Point mutations in a nanobody against a GST C-terminal domain-containing protein

Target, a GST C-terminal domain-containing protein from Paracoccaceae: MDARINFVLTELEAPLWMAARHSFVLPEDRRHPEIKPWLKDDFRDAGQRFTRLLDGAQFLAGDTFTIADIVAGHTIGWSIVAKFDPSDELKAYLRNLSDRPAWQRARAD

Starting nanobody (VHH), numbered sequentially along the chain: QVQLVESGGGLVQPRGSLRLSCAASGFTSSIYFMSWYRQAPGKEREMVSTIRIFSGGTNYSDSVKGRFTISRDNAKNTVYLHMNSLKPEDTAVYYCNAYDADGKPWGQGTQVTVSS

Predicted starting complex, target first:
């Protein structure tokens, strides 16, 4: 479980964080937006690995909804807002989470 | 802030080998890429190789593919450039840099001289 959360927070989320830092968060003279194409490629590659890790299951732990799915769902949602063009498989995973009462309760808190 | 220190440069004969090291310190958890660049006298600084800290993915310039290898020590914040089949054209100051959450820090460089 910890390895899956770590994967999401590093390989999947880090490209999004770096893109935000270098697009609008940092002062303009410290931004290096030339890295953004590499970050989008990295996110796409990490998304493919995420899909293989999921291996057709509903949740990262198989049939059990856990905090890993909350972190992953928020990250994939972020990628849509940031226009990183997540795969259809990632979008389907997020839609499946959004329909679950446990997801809805976790977001309401 | 991230600080980078290069080492391992020196004088080497053609077709020889050399290993450069780049040690990172400070807020190293924010580093996304580490790269080697080089600059020969009178020329622009050019990218040599890059490594992604999280995935381990690497890239090389065409001029060094097959001769140079970038690697990192997972237990340390250190990146290496293994240089083989060295040519006089490889003579340059080699710089380490990173892309991190706060910018693009550079080391001070290490001289590599390939002479016959």
């Amino acid at each position: 479980m910890d390895a899956r959360i770590n994967f999401v927070l590093t390989e999947l989320e880090a490209p999004l964080w770096m893109a935000a830092r270098h697009s609008f968060v940092l002062p303009e003279d410290r931004r290096h937006p030339e890295i953004k194409p590499w970050l989008k490629d990295d996110f796409r590659d990490a998304g493919q690995r995420f899909t293989r890790l999921l291996d057709g299951a509903q949740f990262l732990a198989g049939d059990t909804f856990t905090i890993a799915d909350i972190v992953a769902g928020h990250t994939i949602g972020w990628s849509i807002v940031a226009k990183f063009d997540p795969s259809d498989e990632l979008k389907a995973y997020l839609r499946n989470l959004s329909d679950r009462p446990a997801w809805q309760r976790a977001r309401a808190d | 802030q991230v600080q980078l220190v290069e080492s391992g440069g020196g004088l080497v004969q053609p077709r020889g080998s050399l290993r450069l090291s780049c040690a990172a310190s400070g807020f190293t958890s924010s580093i996304y890429f580490m790269s080697w660049y080089r600059q020969a006298p009178g020329k622009e600084r050019e990218m040599v190789s890059t490594i992604r800290i999280f995935s381990g993915g690497t890239n090389y310039s065409d001029s060094v593919k097959g001769r140079f290898t970038i690697s990192r020590d997972n237990a340390k914040n250190t990146v290496y450039l293994h240089m083989n089949s060295l040519k006089p054209e490889d003579t340059a100051v080699y710089y380490c840099n990173a892309y991190d959450a706060d910018g693009k820090p550079w080391g001070q460089g290490t001289q590599v001289t390939v002479s016959s």

Every structure and every effect on binding described here was computed rather than measured.

Candidate 1. In terms of predicted binding, F33L in CDR1 was a step backward from the starting design, which served as the first parent. F33 had rested against the target's I35 and W38, whereas the leucine variant could not be placed reliably on the target. In this parent, the broad ring may have covered that hydrophobic patch better than a smaller, branched side chain could.

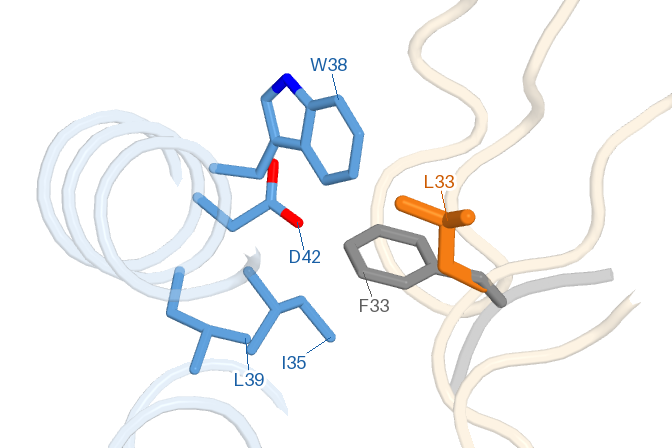
F33L beside target I35, W38, L39 and D42, with the old side chain in gray, the new one in orange and the target's residues in blue. Here and below, any dashes link polar atoms that lie close in one sampled model; the discussion ignores those that don't recur across predictions.

Candidate 2. The Y99H variant, mutated in CDR3, was expected to bind more weakly than the parent. Y99 had lain against target H32 and I35 and formed a hydrogen bond with E34. With histidine, the binding mode became uncertain. Its shorter, more polar ring probably could not both cover the isoleucine and reach the glutamate.

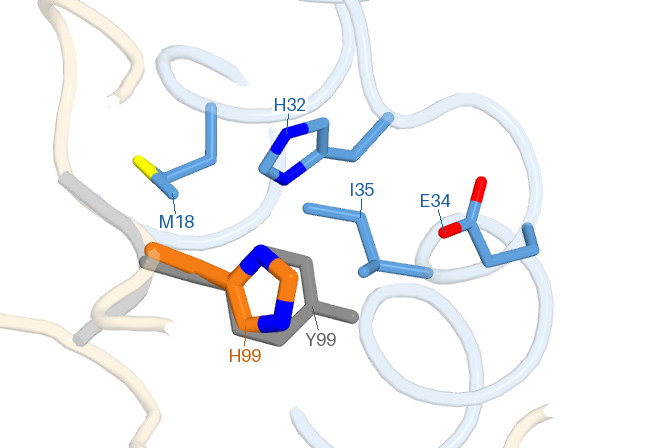
Y99H with target M18, H32, E34 and I35.

Candidate 3. S55T in CDR2 was predicted to be affinity-neutral. Serine had only grazed target E11, while threonine, with its extra methyl group, made fuller contact. Elsewhere, the nanobody's D102 gained a backbone hydrogen bond to target R30. These additions brought no clear benefit, and the parent was retained.

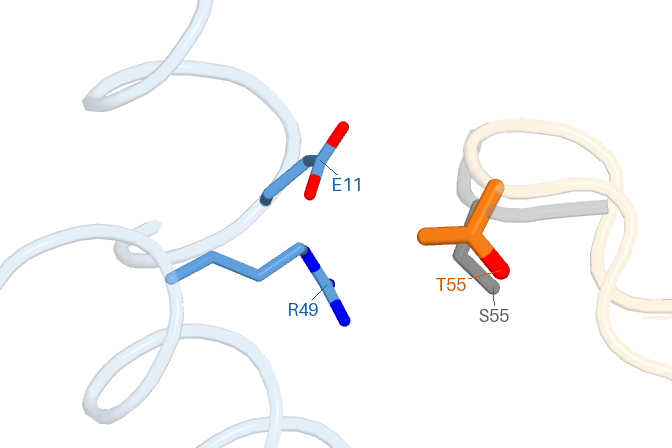
S55T with target E11 and R49.

Candidate 4. For modelled binding, Y32H in CDR1 was a setback relative to the parent. Y32 had nestled among target A14, P15, M18, L39 and D42, hydrogen-bonding to the aspartate. The variant gave no trustworthy complex. Tyrosine seemed well suited to this site, offering a ring to the nonpolar residues and a hydroxyl to the acidic one.

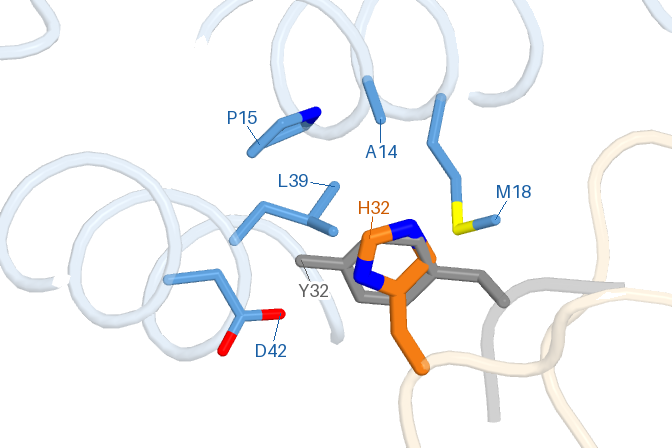
Y32H among target A14, P15, M18, L39 and D42.

Candidate 5. The A101L variant, mutated in CDR3, was predicted to bind more strongly than the parent. Alanine had contributed a backbone hydrogen bond to target R21. Leucine kept it and added side-chain contact with M18 and R21, plausibly burying nonpolar surface that alanine was too short to reach. Although the nanobody's F33 lost touch with target I35, this variant became the parent.

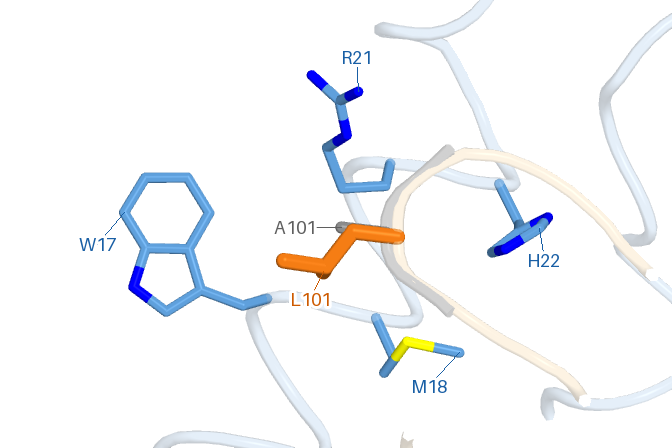
A101L with target W17, M18, R21 and H22.

Candidate 6. The computed effect of Y99G was strongly affinity-reducing. In the new parent, Y99 touched target W38 as well as H32 and I35, and still hydrogen-bonded to E34. Glycine left no side chain for any of this, and no dependable complex emerged. Added flexibility in CDR3 may have compounded the loss.

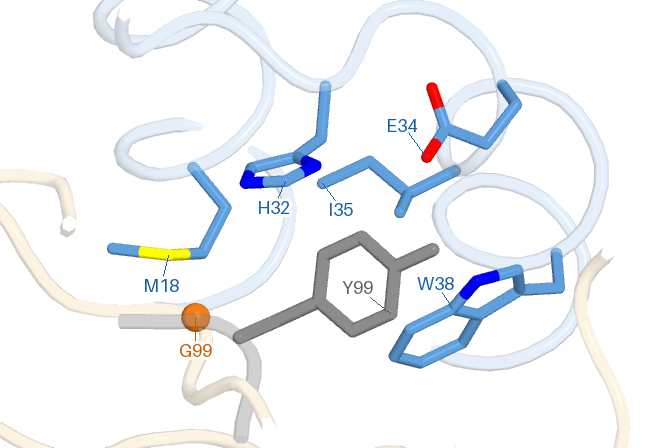
Y99G with target M18, H32, E34, I35 and W38.

Candidate 7. In terms of predicted binding, L101W fell behind the parent. Tryptophan preserved the side-chain contact and backbone hydrogen bond with target R21, but leaned on W17 where leucine had leaned on M18. The rigid indole apparently fitted less well beside the methionine, so a larger hydrophobic group was not automatically a better one.

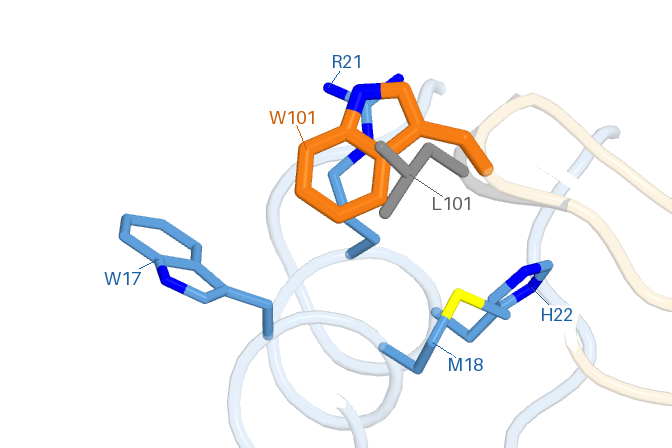
L101W with target W17, M18, R21 and H22.

Candidate 8. The K104Y variant, mutated in CDR3, was expected to bind far more weakly than the parent. K104 lay against target H32, although the salt bridge it had made with E34 in the starting design was absent from this parent's model. With tyrosine, the nanobody's placement was unreliable. Exchanging a flexible, positive side chain for a neutral ring was probably unfavorable so near a glutamate.

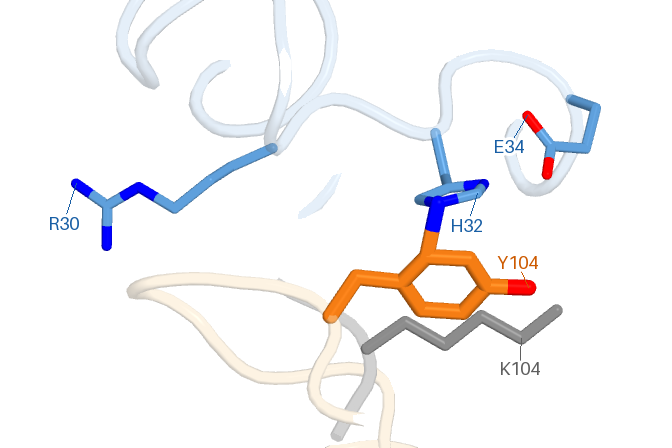
K104Y with target R30, H32 and E34.

Candidate 9. G103S in CDR3 was predicted to be strongly affinity-reducing. Glycine had only brushed target H22, L26, R30 and H32, yet serine left the complex without a well-defined arrangement. Such light contacts did not explain the size of the loss. There may have been no room for a side chain, or the loop may have needed backbone angles that favor glycine.

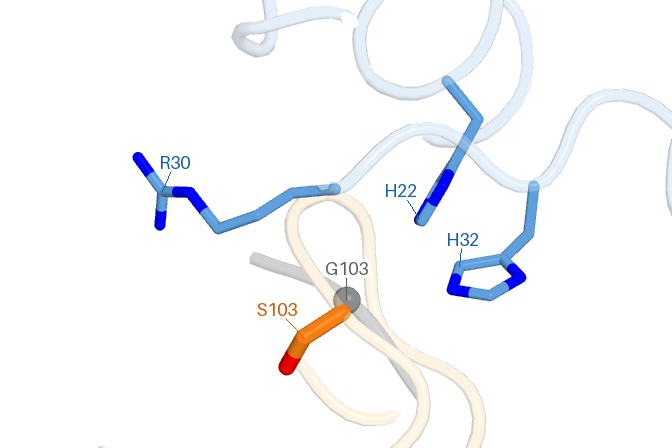
G103S laid onto the parent's pose, with target H22, R30 and H32.

Candidate 10. For modelled binding, L101I was a step down from the parent. Like tryptophan, isoleucine held on to target R21, including the backbone hydrogen bond, and touched W17 instead of M18. Since leucine and isoleucine are isomers, shape was the likely cause: branching next to the backbone may have kept the side chain from reaching the methionine.

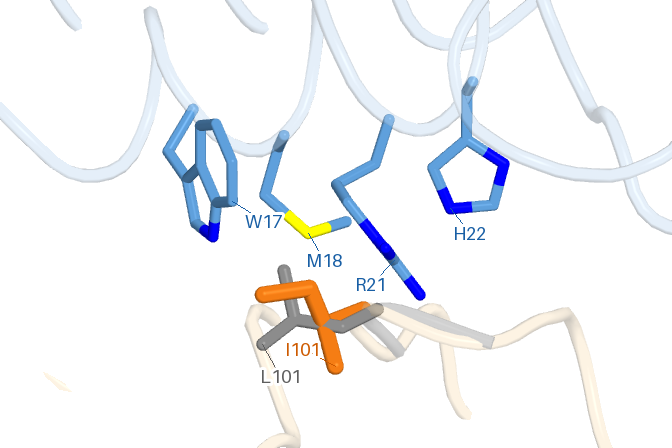
L101I with target W17, M18, R21 and H22.

Candidate 11. The D100F variant, mutated in CDR3, was predicted to bind much more weakly than the parent. D100 had engaged target H22 through a backbone hydrogen bond, and the variant found no convincing position on the target. Such a bond could in principle have survived substitution, so the bulky ring may have crowded the interface, or the aspartate may have helped shape the loop.

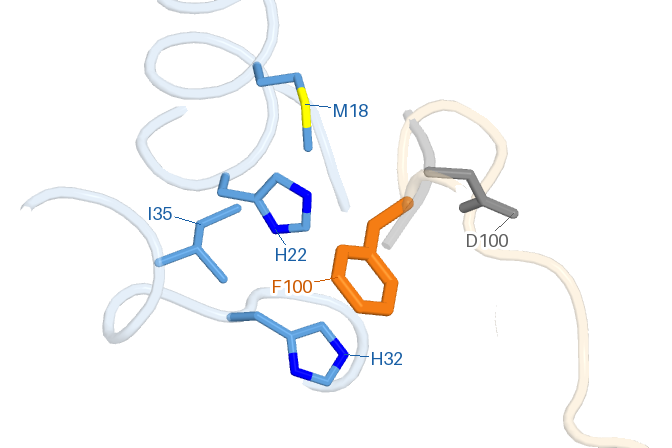
D100F with target M18, H22, H32 and I35.

Candidate 12. The computed effect of K104R was affinity-enhancing. Arginine kept lysine's contact with target H32 and formed the salt bridge to E34 that the parent lacked. Its longer reach and flat guanidinium group probably made it easier to engage both residues at once. The design carrying A101L and K104R became the parent.

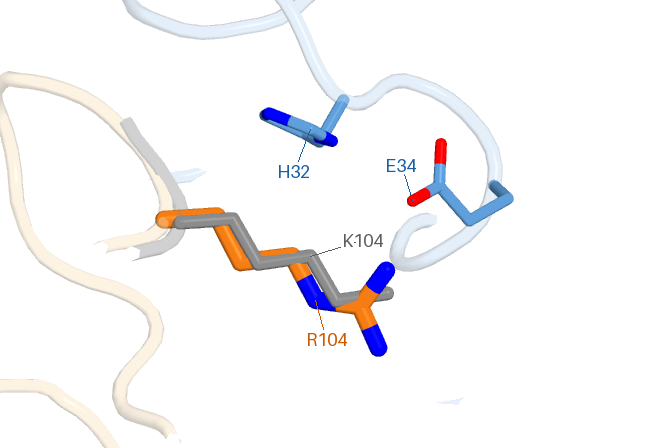
K104R with target H32 and E34.

Candidate 13. In terms of predicted binding, R104G was a large step backward from the parent. Glycine removed the side chain that had met target H32 and paired with E34, and the binding mode could no longer be assigned with confidence. Together with the tyrosine result, this suggested that the position needed both length and positive charge.

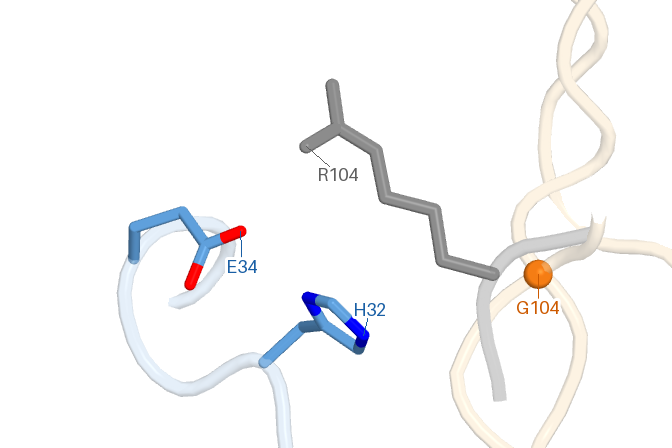
R104G laid onto the parent's pose, with target H32 and E34.

Candidate 14. The Y99R variant was expected to bind far more weakly than the parent. It gave up tyrosine's contacts with target H32 and I35 and the hydrogen bond to E34, with no credible complex in return. Arginine might have paired with the glutamate, but the nanobody's R104 already did so. The results for histidine, glycine and arginine all pointed to a need for a large, uncharged ring.

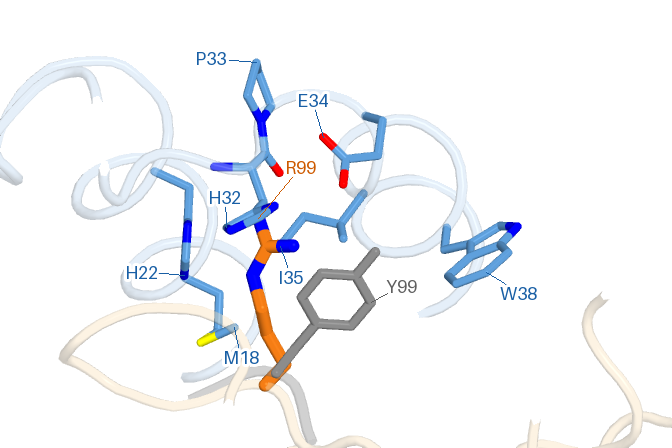
Y99R laid onto the parent's pose, with nearby target residues including H32, E34, I35 and W38.

Candidate 15. S55R was predicted to be strongly affinity-reducing. In this parent, serine sat directly against target E11, so a positive side chain could have looked attractive. The variant, however, had no reliable placement. Arginine was probably too large for a site that had accepted serine and threonine, and the nearby target R49 may have repelled it.

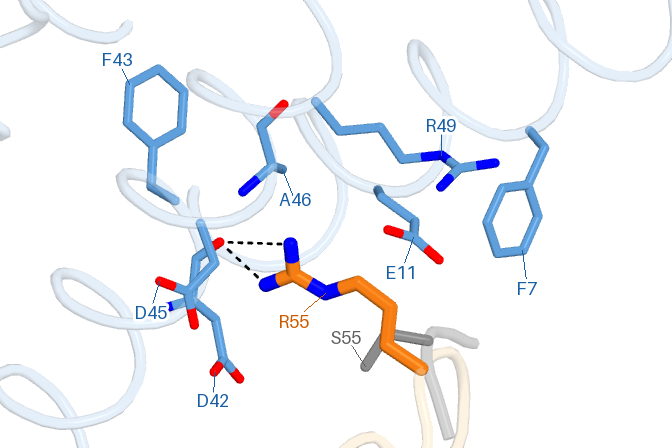
S55R with nearby target residues including E11, D42, D45 and R49.

Candidate 16. For modelled binding, Y32H on the current parent was a step backward. This time the contacts could be read: histidine still touched target A14, P15, M18 and L39 and hydrogen-bonded to D42, but no longer rested against that aspartate. The nanobody's F33 gained contact with L39, while its F54 lost T10, S55 lost E11 and Y99 lost the hydrogen bond to E34. The shorter ring seemingly kept its local partners at a cost to the wider interface.

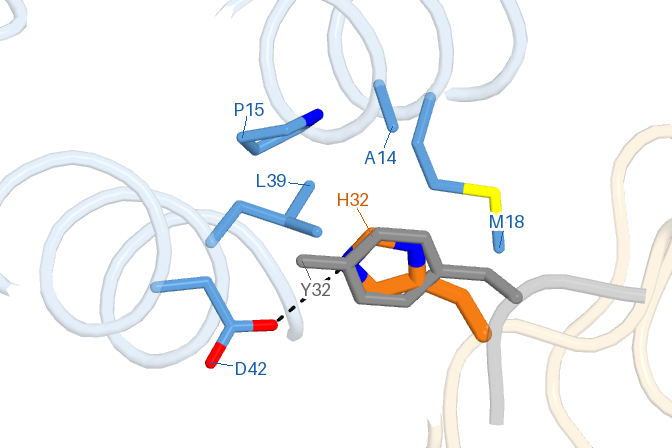
Y32H on the later parent, among target A14, P15, M18, L39 and D42.

Candidate 17. The G103Q variant was predicted to bind much more weakly than the parent. Glycine had again skimmed target H22, L26, R30 and H32, and glutamine left the complex poorly defined. A short and a long polar side chain had now fared alike, suggesting that the position depended on glycine's minimal size or backbone freedom.

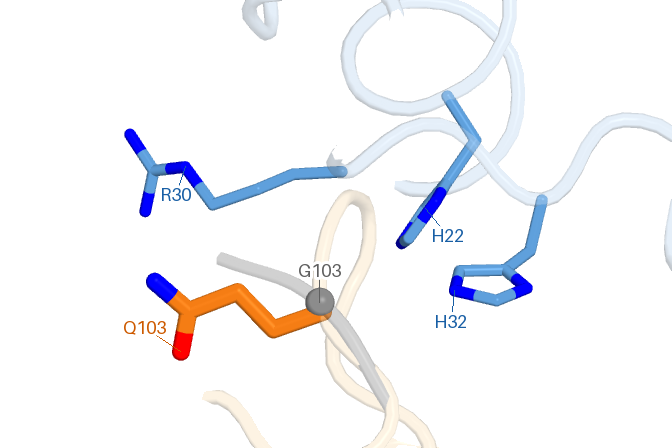
G103Q laid onto the parent's pose, with target H22, R30 and H32.

Candidate 18. The computed effect of F33L on the current parent was affinity-enhancing. Phenylalanine by now touched only target W38, and leucine kept that contact, while the nanobody's Y32 stopped resting against D42 but retained its hydrogen bond. These contacts did not account for the gain. The mutation had been unfavorable in the starting design, where F33 also reached I35, so the ring may have become dispensable once A101L and K104R were present. This variant became the parent.

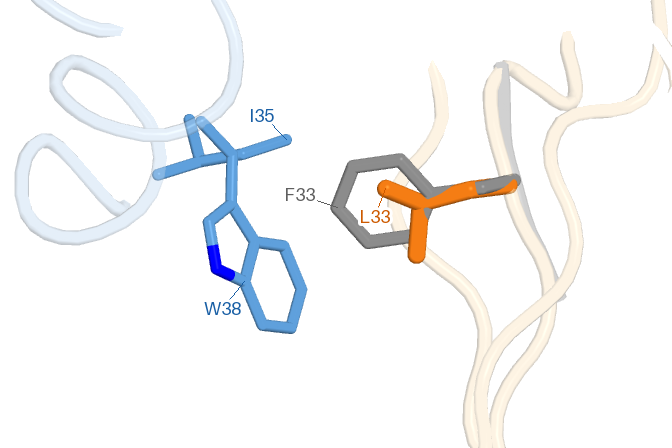
F33L on the later parent, with target I35 and W38.

Candidate 19. In terms of predicted binding, S55L was a major step down from the parent. Leucine touched target E11 as serine had, but the nanobody shifted on the target. A bulky nonpolar group beside a carboxylate probably fitted poorly and displaced the binder. As with arginine, the result suggested a site suited to small residues, and the parent was retained.

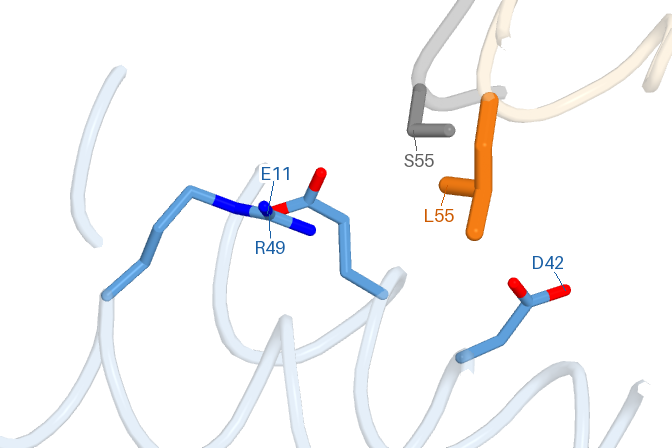
S55L with target E11, D42 and R49.

The best design overall was candidate 18, carrying F33L, A101L and K104R. It was predicted to bind far better than the starting nanobody, although confidence in its modelled interface was only moderate.

Final sequence: QVQLVESGGGLVQPRGSLRLSCAASGFTSSIYLMSWYRQAPGKEREMVSTIRIFSGGTNYSDSVKGRFTISRDNAKNTVYLHMNSLKPEDTAVYYCNAYDLDGRPWGQGTQVTVSS

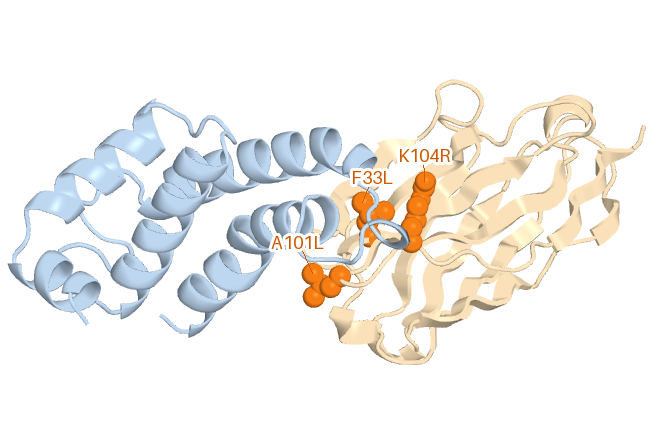
The whole final complex, with the target in pale blue, the nanobody in pale orange and the side chains that differ from the start as orange spheres.

Against this largely helical surface, the predictions favored two tyrosine anchors in the nanobody, each combining nonpolar contact with a hydrogen bond to an acidic residue. Y32 covered target A14, P15, M18 and L39 and bonded to D42, while Y99 covered H32 and I35 and bonded to E34. In CDR3, they also favored leucine at 101, which in the final model reached target W17, M18 and R21, and a long, positive side chain at 104, preferably arginine, for H32 and E34. Aspartate at 100, glycine at 103 and a small polar residue at 55 were preferred over the bulkier alternatives tried.

The final model also included salt bridges from the nanobody's R52 to target D42 and from its D102 to R21, along with contacts from F54 to T10 and A14 and from T50 to W38. Those nanobody positions were never mutated, so their preferences remained untested.

The predictions argued against replacing either tyrosine anchor, placing tryptophan or isoleucine at 101, removing the charge at 104, or adding bulk at 55, 100 or 103. Position 33 called for a hydrophobic partner for target W38, with leucine favored over phenylalanine only in the design that already carried both CDR3 mutations. A mutation rejected on one parent could therefore deserve another test on a later one.